Mutating a minibinder against an ANTAR domain-containing protein

The target is an ANTAR domain-containing protein from Arthrobacter.

Target sequence: MVKAPPQSVVEELVAVLLAGSSTEMFLAEAAAAAARRLGLPPPDGCSIAVSRRRRPVLAVCTSGLEGLHAGGEYGPGSPGGVVLGGGPDVVVADLAASHRWTALSGAADHGIRAFAAVALPLEGDRGVLSCYAGSAYAFGPAEMAAVHAVAAETAKALRLALLLDAQTNRAANLQSALESRTVVDLAAGIIMGQNGCSQQAAIDILRSVSNSRNIKIRNVAAGVVAAVSDRVSTHFDE

Starting binder sequence: SDDDDVIEIELNGKKMKINKKVLAILENYDDMDDDDKDDFIKIIIRVLYKKVNGKNSTVSVSDEDADKVQSKVKSLL

In silico complex, binder last:
Amino acid sequence: MVKAPPQSVVEELVAVLLAGSSTEMFLAEAAAAAARRLGLPPPDGCSIAVSRRRRPVLAVCTSGLEGLHAGGEYGPGSPGGVVLGGGPDVVVADLAASHRWTALSGAADHGIRAFAAVALPLEGDRGVLSCYAGSAYAFGPAEMAAVHAVAAETAKALRLALLLDAQTNRAANLQSALESRTVVDLAAGIIMGQNGCSQQAAIDILRSVSNSRNIKIRNVAAGVVAAVSDRVSTHFDE
Amino acid sequence: SDDDDVIEIELNGKKMKINKKVLAILENYDDMDDDDKDDFIKIIIRVLYKKVNGKNSTVSVSDEDADKVQSKVKSLL
């Protein structure tokens, strides 16, 4: 029997990316594509989680599995957390016969019998592809080879998506930093005018208040600006 | 704008627009080697070709084609 050529997951997902999808929507499409390629239609399915520097784990799942991803599923003691942290693949042949993973108890209650989690081979960031099946022993050696192949294709497209995500995040962080610097400069100017001190002395005052109150310097500065704005408005109304 | 951020290439007699921001990011990502960048460029070109010419269309993208696209992106940076 001639095997039909498989549809390229990576090209499908690059098309989604070029259409301008958000990172979360991209992951949702990636999980769906993986489930289709692996023959895991609802109530079976897949989930994808990524750990990005200084950001919460972003996780999505295919339709019908939404209830399984209520918080904590990617913590250090969970299968997804082990893989996301750089640990080995997790394969559970039959959830009815094994209760090693407390995080999978909800999946067992949902009728899932077999589970597999593998790393998404990303650069810099970490990711996991998790697969869920209602048939025990669904992930034998041949199936795991397919899971790894899909993970590799998915990761290729996801590496590009995460590069774009990082650029967008870097631009937003730079804009926020510039806005924070501006309010600190305004507050320092107010303090300079009130105290007759140098700019450095004014910034040192803001930093001292920030440190003693354990409050971000931009929030201290915003308070200084707001206090002057209210005082000026009251004067003119009088 | 999107128009300022695209480059136009021609493959197999068909013109395509590639978002130069995507390619510029690939060129600036420190961890990615040149072979992976070439592979991504070829994938992007094939995806865009199918978008213009239909999902069932195919195009062969050579290493030279990918190198020309990379060189054009570099010249615009």
């Amino acid at each position: 029997m001639v095997k039909a050529p498989p549809q390229s997951v990576v090209e499908e997902l690059v098309a989604v990316l070029l259409a301008g999808s958000s990172t979360e929507m991209f992951l949702a499409e990636a999980a769906a594509a993986a489930a289709r390629r692996l023959g895991l239609p609802p109530p079976d399915g897949c989930s994808i989680a990524v750990s990005r520097r200084r950001r919460p784990v972003l996780a999505v799942c295919t339709s019908g599995l939404e209830g399984l991803h209520a918080g904590g599923e990617y913590g250090p003691g969970s299968p997804g957390g082990v893989v996301l942290g750089g640990g080995p693949d997790v394969v559970v042949a039959d959830l009815a016969a094994s209760h090693r993973w407390t995080a999978l108890s909800g999946a067992a209650d949902h009728g899932i019998r077999a589970f597999a989690a593998v790393a998404l081979p990303l650069e810099g960031d970490r990711g996991v592809l998790s697969c869920y099946a209602g048939s025990a022993y669904a992930f034998g050696p041949a199936e795991m080879a397919a899971v790894h192949a899909v993970a590799a294709e998915t990761a290729k497209a996801l590496r590009l998506a995460l590069l774009l995500d990082a650029q967008t995040n870097r631009a937003a962080n730079l804009q926020s930093a510039l806005e924070s610097r501006t309010v600190v400069d305004l507050a320092a100017g107010i303090i300079m005018g009130q105290n007759g001190c140098s700019q450095q002395a004014a910034i040192d005052i803001l930093r001292s208040v920030s440190n003693s109150r354990n409050i971000k310097i931009r929030n201290v500065a915003a308070g200084v600006v707001a206090a002057v704005s209210d005082r000026v408005s009251t004067h003119f109304d009088e | 704008s999107d128009d300022d951020d695209v480059i136009e290439i021609e493959l197999n007699g068909k013109k395509m627009k590639i978002n130069k921001k995507v390619l510029a990011i690939l060129e600036n990502y420190d961890d990615m080697d040149d072979d992976d960048k070439d592979d991504f460029i070829k994938i992007i070109i094939r995806v865009l070709y199918k978008k213009v010419n239909g999902k069932n269309s195919t195009v062969s993208v050579s290493d030279e084609d990918a190198d020309k696209v990379q060189s054009k992106v570099k010249s615009l940076l």

Every structure and binding effect here is predicted by computer, and none is measured in a laboratory.

We begin with N19K/Y29F/F40L. In the binder, N19 has no lasting target contact, Y29 rests on target L163, and F40 lies against target K156 and L160. Introducing these mutations decreases the predicted affinity, so we keep the starting design. K19 and F29 find no partner, and L40 reaches only K156. Uncovering two target leucines is a plausible cost.

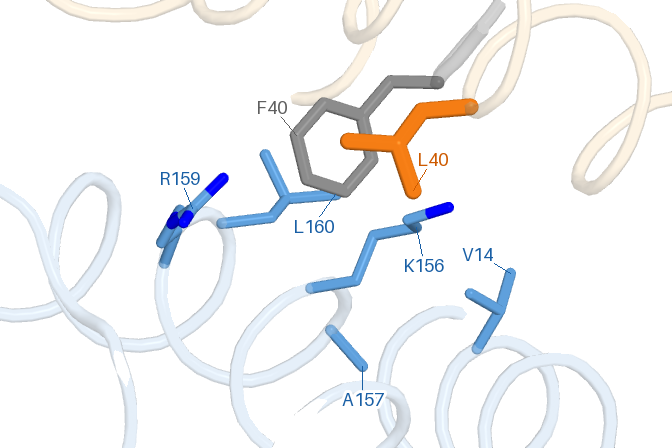
F40L near target K156 and L160, with the old side chain gray, the new one orange and target residues blue. Throughout, dashed lines are the polar contacts of just the one model drawn; the description keeps to bonds found in a majority of the models.

Next comes M32F/F40Y/K50R/K55P. Binder M32 grazes target L163, F40 covers K156 and L160, K50 forms a salt bridge with E11, and K55 is free. This mutant shows enhanced predicted binding and becomes our working design. F32 meets target L160, R50 keeps the bridge and adds Q7, and P55 brushes Q7. Y40 retains the ring's contacts while hydrogen bonding to the K156 backbone. Any of these could contribute.

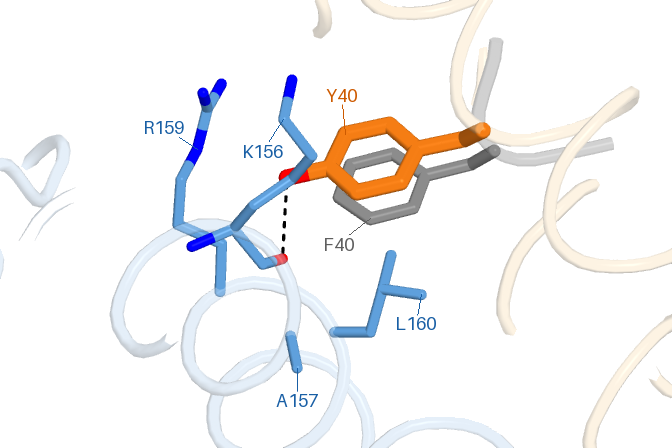
F40Y beside target K156, A157, R159 and L160.

Now take K21E/F32V/D39E/R46L. Binder K21 lies along target L18 and L164, F32 sits on L160, and D39 and R46 pair with K156 and E11 respectively. With these mutations in place, the modelled binder holds far more loosely, and we discard them. E39 keeps its salt bridge, but L46 cannot form one, E21 moves to target G20, and V32 only skims L163. The lost hydrophobic cover probably matters.

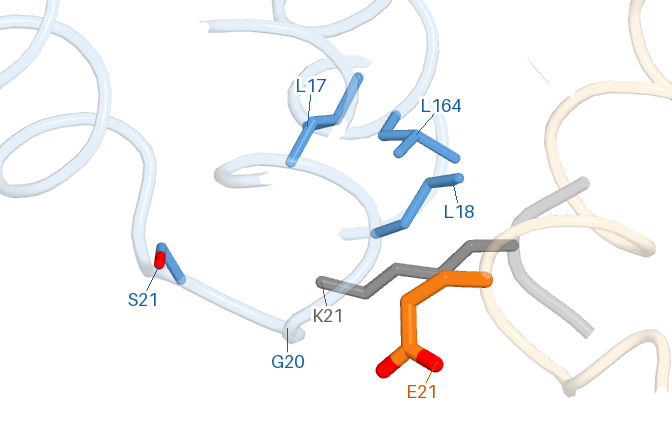
K21E among target L17, L18, G20 and L164.

In V22I/R46H/P55D, we replace binder residues that touch target L18, bridge to E11 and brush Q7, respectively. That leaves the predicted hold looser than the working design's. The binder shifts: I22 meets target L160 and L164, H46 touches E11 without a salt bridge, D55 is free, and binder I43 leaves target V10. With everything moving together, we cannot single out a cause.

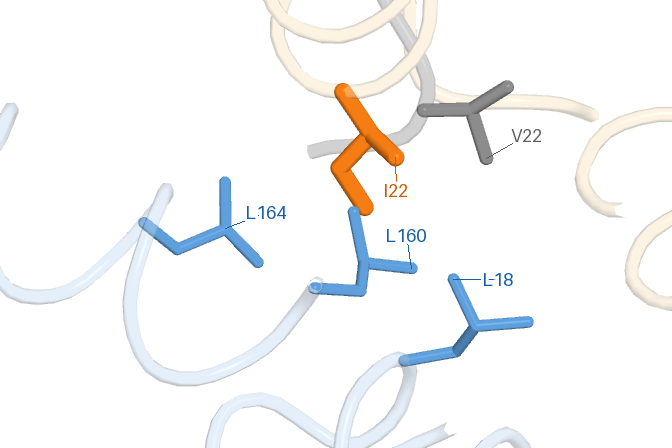
V22I with target L18, L160 and L164.

Consider K21H/I25T/D31E. Binder K21 touches target L18 and L164, I25 touches L164, and D31 has no regular partner. Relative to the working design, this mutant is predicted to favor complex formation, and we carry it forward. T25 now nestles against target L163, L164 and Q167, which may help, although H21 loses contact. E31 takes over from binder D36 as the acid near target E123, so that repulsion seems merely relocated.

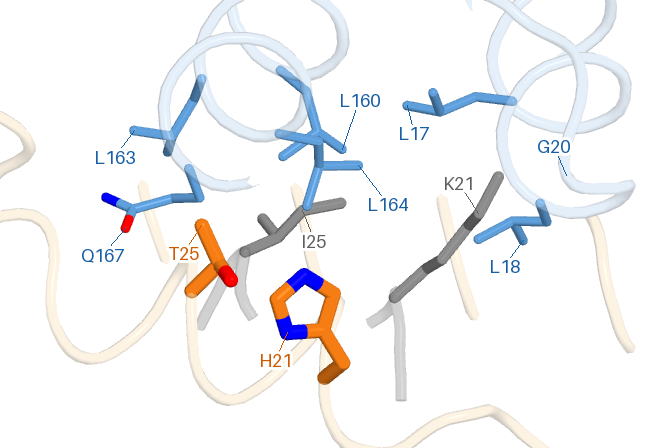
I25T and K21H near target L18, L163, L164 and Q167.

With N19P/L26I/Y29S, we change binder N19, which is free, L26, which grazes target L163, and Y29, which rests on it. After these mutations the predicted affinity is higher, and we keep them. P19 meets target L18 and I26 meets L160. S29 hardly reaches L163, but binder F32 now covers both L160 and L163, perhaps using the space the tyrosine leaves. Binder D36 gains a salt bridge to target R159, while R46 loses its bridge to E11, which therefore looks dispensable.

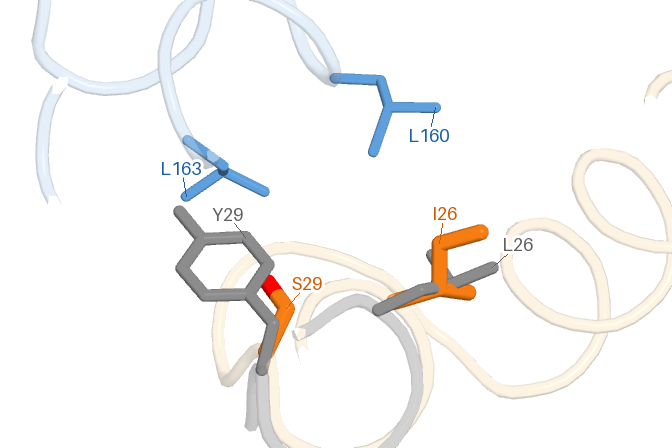
L26I and Y29S beside target L160 and L163.

We turn to V22I/D36E/K51Q/V69M. Binder V22 touches target L18 and L164, D36 pairs with R159, and K51 and V69 have no stable contacts. Introducing this set increases the computed affinity, giving us a new working design. I22 and E36 keep the same partners, Q51 brushes target A15, and M69 stays away, so the contacts do little to explain the gain. Notice that V22I has now appeared in both a weaker and a stronger prediction.

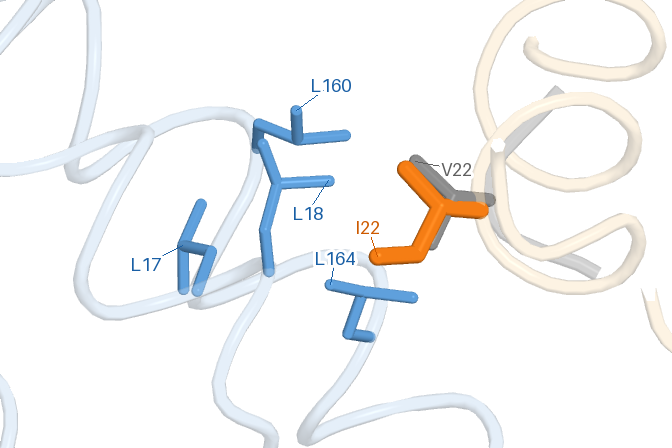
V22I among target L17, L18, L160 and L164.

Then we have E36D/V47H/R50N. Binder E36 pairs with target R159, V47 sits among E11, V14, A15 and L18, and R50 lies against Q7. Predicted binding of this mutant is greatly diminished. H47 retains only A15 and L18, N50 loses contact, and D36 switches to K156. Binder E31 also loses contacts it has by now made with target E123 and R159. Earlier working designs carry D36, so a likelier problem is a polar ring in valine's compact, mostly hydrophobic site.

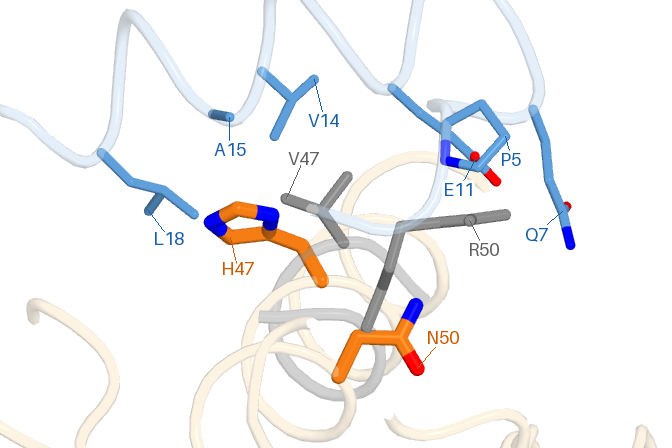
V47H and R50N near target Q7, E11, V14, A15 and L18.

Look at E36F/D39A/I43R/R50Q. The binder's two acids pair with target R159 and K156, I43 covers E11 and V14, and R50 touches Q7. Once these mutations are made, the binder is expected to bind much more loosely. Both salt bridges vanish, along with binder E31's bridge and Y40's hydrogen bond. F36 leans on target K156, R43 moves to V10, and Q50 scarcely reaches Q7. Removing acids beside basic residues and putting a charge at a hydrophobic position probably both hurt.

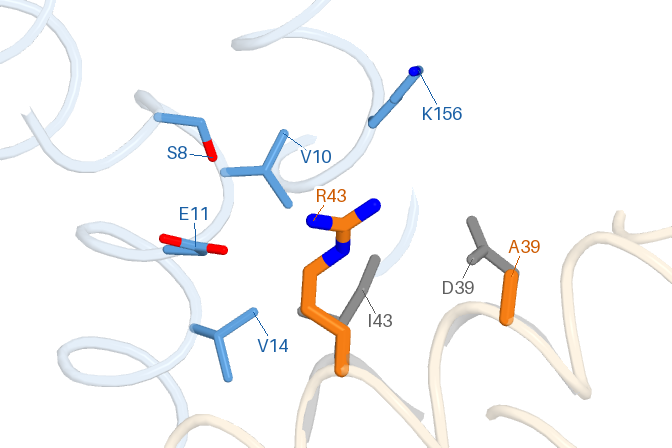
I43R and D39A with target V10, E11, V14 and K156.

Our next mutant is E31Q/Y40W/I44E/S57E. Binder E31 touches target E123 and bridges to R159, Y40 covers K156 and L160 with its hydrogen bond, I44 sits on L18, and S57 grazes A4. The mutations leave the modelled hold far looser. W40 spreads onto target V10, V14 and A157 but loses the hydrogen bond. Q31 bonds to R159 through the backbone, and E57 still grazes A4. E44 hardly engages V14 or L18, and a charge facing those nonpolar residues may outweigh the tryptophan's extra contact.

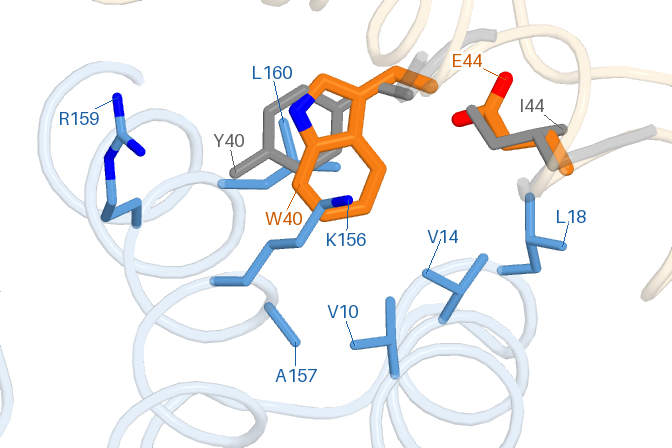
Y40W and I44E near target V14, L18, K156 and L160.

Now S29E/D39N/Y40F. Binder S29 skims target L163, while D39 and Y40 both engage K156, through a salt bridge and a backbone hydrogen bond. Relative to the working design, the prediction disfavors complex formation. E29 rests on L163 and F40 keeps the ring's contacts, but both polar links to K156 disappear, as does binder E31's bridge to R159. This suggests that the charge at 39, the hydroxyl at 40, or both, are useful.

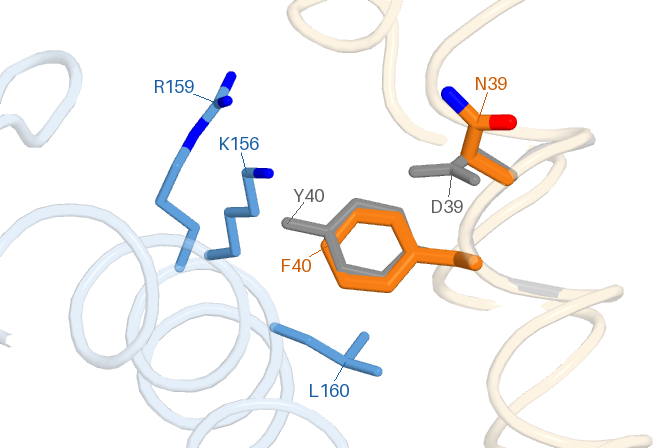
Y40F and D39N beside target K156, R159 and L160.

In F32D/I44L/V47E/Q51D, binder F32 starts on target R159, L160 and L163, I44 on L18, V47 among E11, V14, A15 and L18, and Q51 just touching A15. After these mutations the predicted affinity is much lower. The model cannot place the binder reliably, so we have no new contacts to read. Plausibly, acids at 32 and 47 are costly to bury, and E47 may also repel target E11.

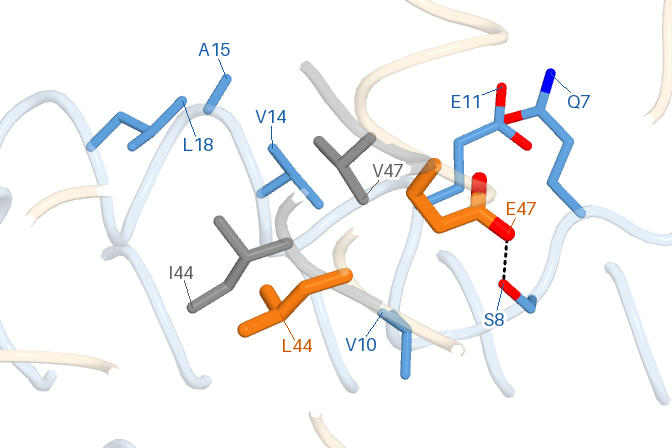
V47E and I44L with target E11, V14, A15 and L18.

Take I7V/T25I/E31G. Binder I7 is off the interface, T25 touches target L163, L164 and Q167 and hydrogen bonds to Q167, and E31 engages E123 and R159. Introducing these mutations leaves the predicted affinity about unchanged, and the working design stays. V7 remains free, I25 keeps the same neighbors without the hydrogen bond, and G31 bonds to R159 through the backbone. Neither the threonine's hydroxyl nor this salt bridge appears essential.

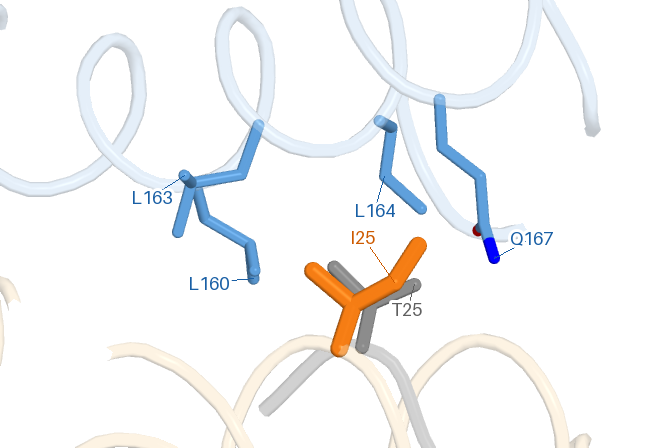
T25I beside target L163, L164 and Q167.

Next is I22R/E31D/L48Y. Binder I22 spans target L18 and L164, E31 pairs with R159, and L48 touches L18. In this mutant, computed binding is diminished. R22 hydrogen bonds to the L18 backbone but gives up L164, Y48 stays on L18, and D31 trades the salt bridge for a backbone bond. Since glycine at 31 is tolerated, arginine between two target leucines is the likelier liability, though Y48 may contribute.

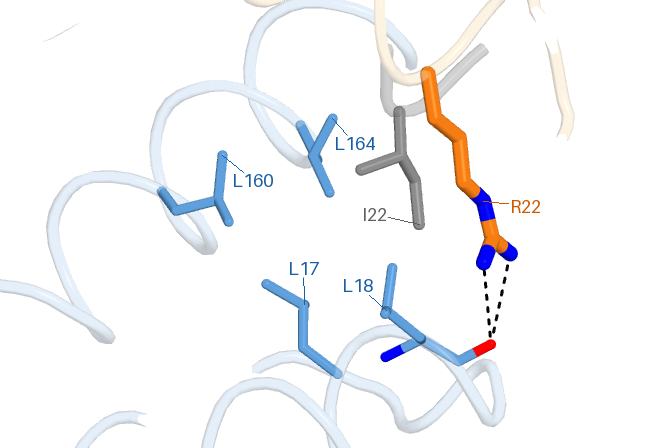
I22R near target L17, L18 and L164.

With L48F/R50T/T58I, we alter binder residues lying against target L18, Q7 and A4, respectively. Once they are changed, the binder is predicted to bind more loosely. F48 and I58 keep their partners, but T50 only brushes Q7, and binder P19 comes off L18. Threonine may be too short at 50, or the ring at 48 may fit poorly.

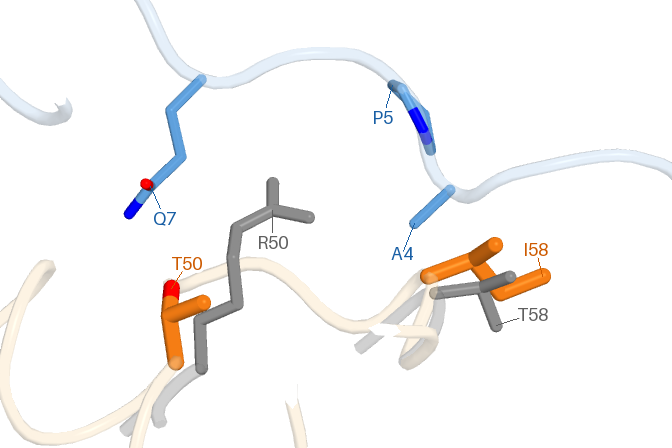
T58I and R50T with target A4, P5 and Q7.

Consider P19V/F32M/I43S. Binder P19 touches target L18, F32 covers R159, L160 and L163, and I43 covers E11 and V14. These mutations leave the predicted hold far looser than the working design's. V19 loses contact, M32 keeps only L163, and S43 just skims V10 and V14. Binder I22 also leaves L18. Hydrophobic cover thins on both target helices, which probably explains so large a drop.

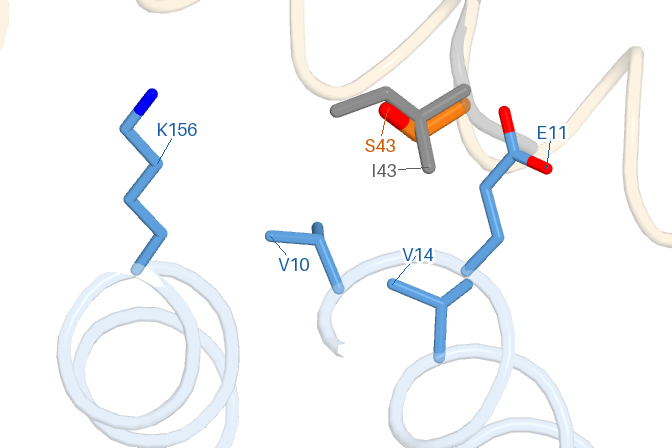
I43S among target V10, E11 and V14.

We move to T25Q/E31H/R50L/S57W. Binder T25 touches target L163 and L164 and hydrogen bonds to Q167, E31 pairs with R159, R50 lies against Q7, and S57 grazes A4. Relative to the working design, this mutant seems in the model to disfavor complex formation. Q25 keeps the neighbors without the hydrogen bond, H31 bonds to R159 through the backbone, W57 reaches target K3, and L50 hardly meets Q7. Similar contact changes at 25 and 31 are tolerated in I7V/T25I/E31G, so suspicion leans toward losing the arginine.

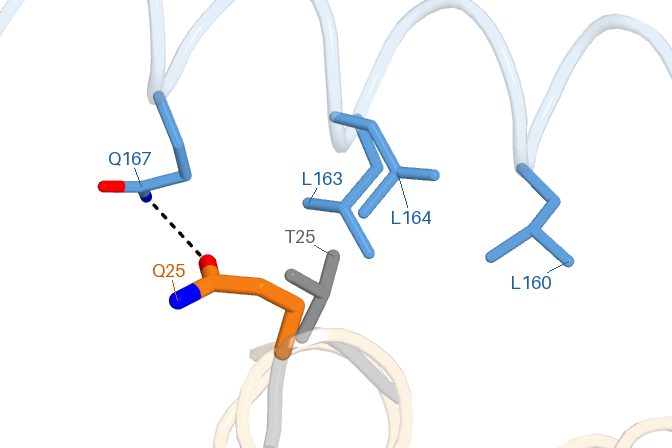
T25Q beside target L163, L164 and Q167.

Now S29T/F32P/E36Q/R50G. Binder S29 skims target L163, F32 covers R159, L160 and L163, E36 pairs with R159, and R50 touches Q7. After these mutations the predicted affinity is lower. T29 and P32 only brush L163, Q36 grazes R159 without a salt bridge, and G50 touches nothing. Losing the ring, the acid or the arginine could each contribute.

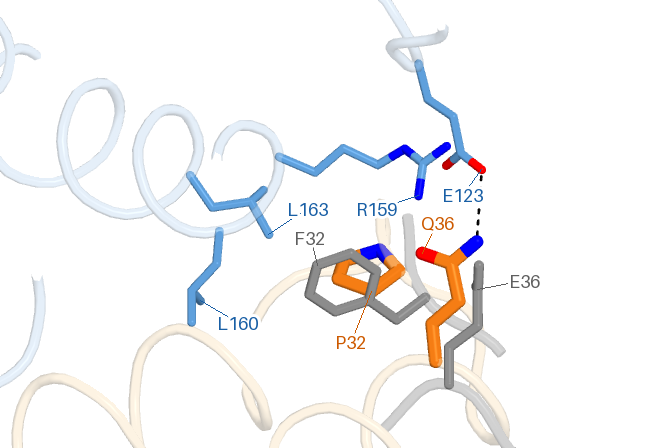
F32P and E36Q near target R159, L160 and L163.

The best design is therefore the one we reach with V22I/D36E/K51Q/V69M, which also carries M32F/F40Y/K50R/K55P, K21H/I25T/D31E and N19P/L26I/Y29S. It is predicted to bind far better than the start, with a confidently modelled interface.

Final binder sequence: SDDDDVIEIELNGKKMKIPKHILATIENSDEFDDDEKDDYIKIIIRVLYRQVNGPNSTVSVSDEDADKMQSKVKSLL

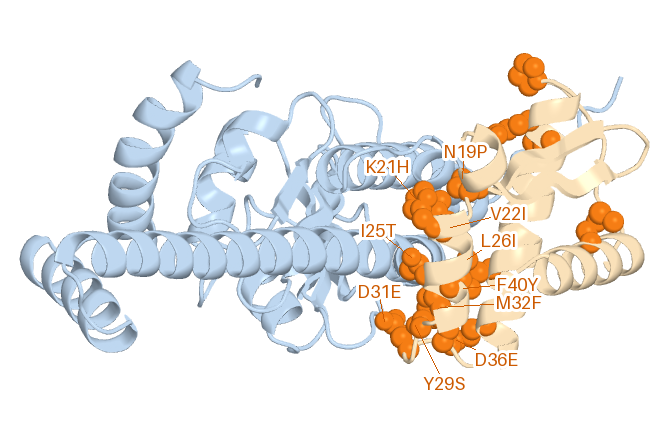
The final complex, with the target pale blue, the binder pale orange and side chains that differ from the start as orange spheres.

So what does this target want? Because the mutations come in groups, our reading of single positions is an inference. The predictions favor hydrophobic cover over target V14 and L18 on one helix and L160, L163 and L164 on the other. The binder supplies it with aliphatic side chains at 22, 26, 43, 44 and 48, a compact valine at 47, and phenylalanine at 32. Tyrosine suits 40, where it covers L160 and hydrogen bonds to the K156 backbone.

Around that core, the predictions favor acids at binder 36 and 39, facing target R159 and K156, and a long arginine at 50, reaching Q7. Position 25 appears to accept threonine or isoleucine, and 31 can do without its charge. They argue against charged or polar replacements at 22, 32, 43, 44 and 47, against giving up the rings at 32 and 40, and against trusting a larger side chain simply because it touches more of the target.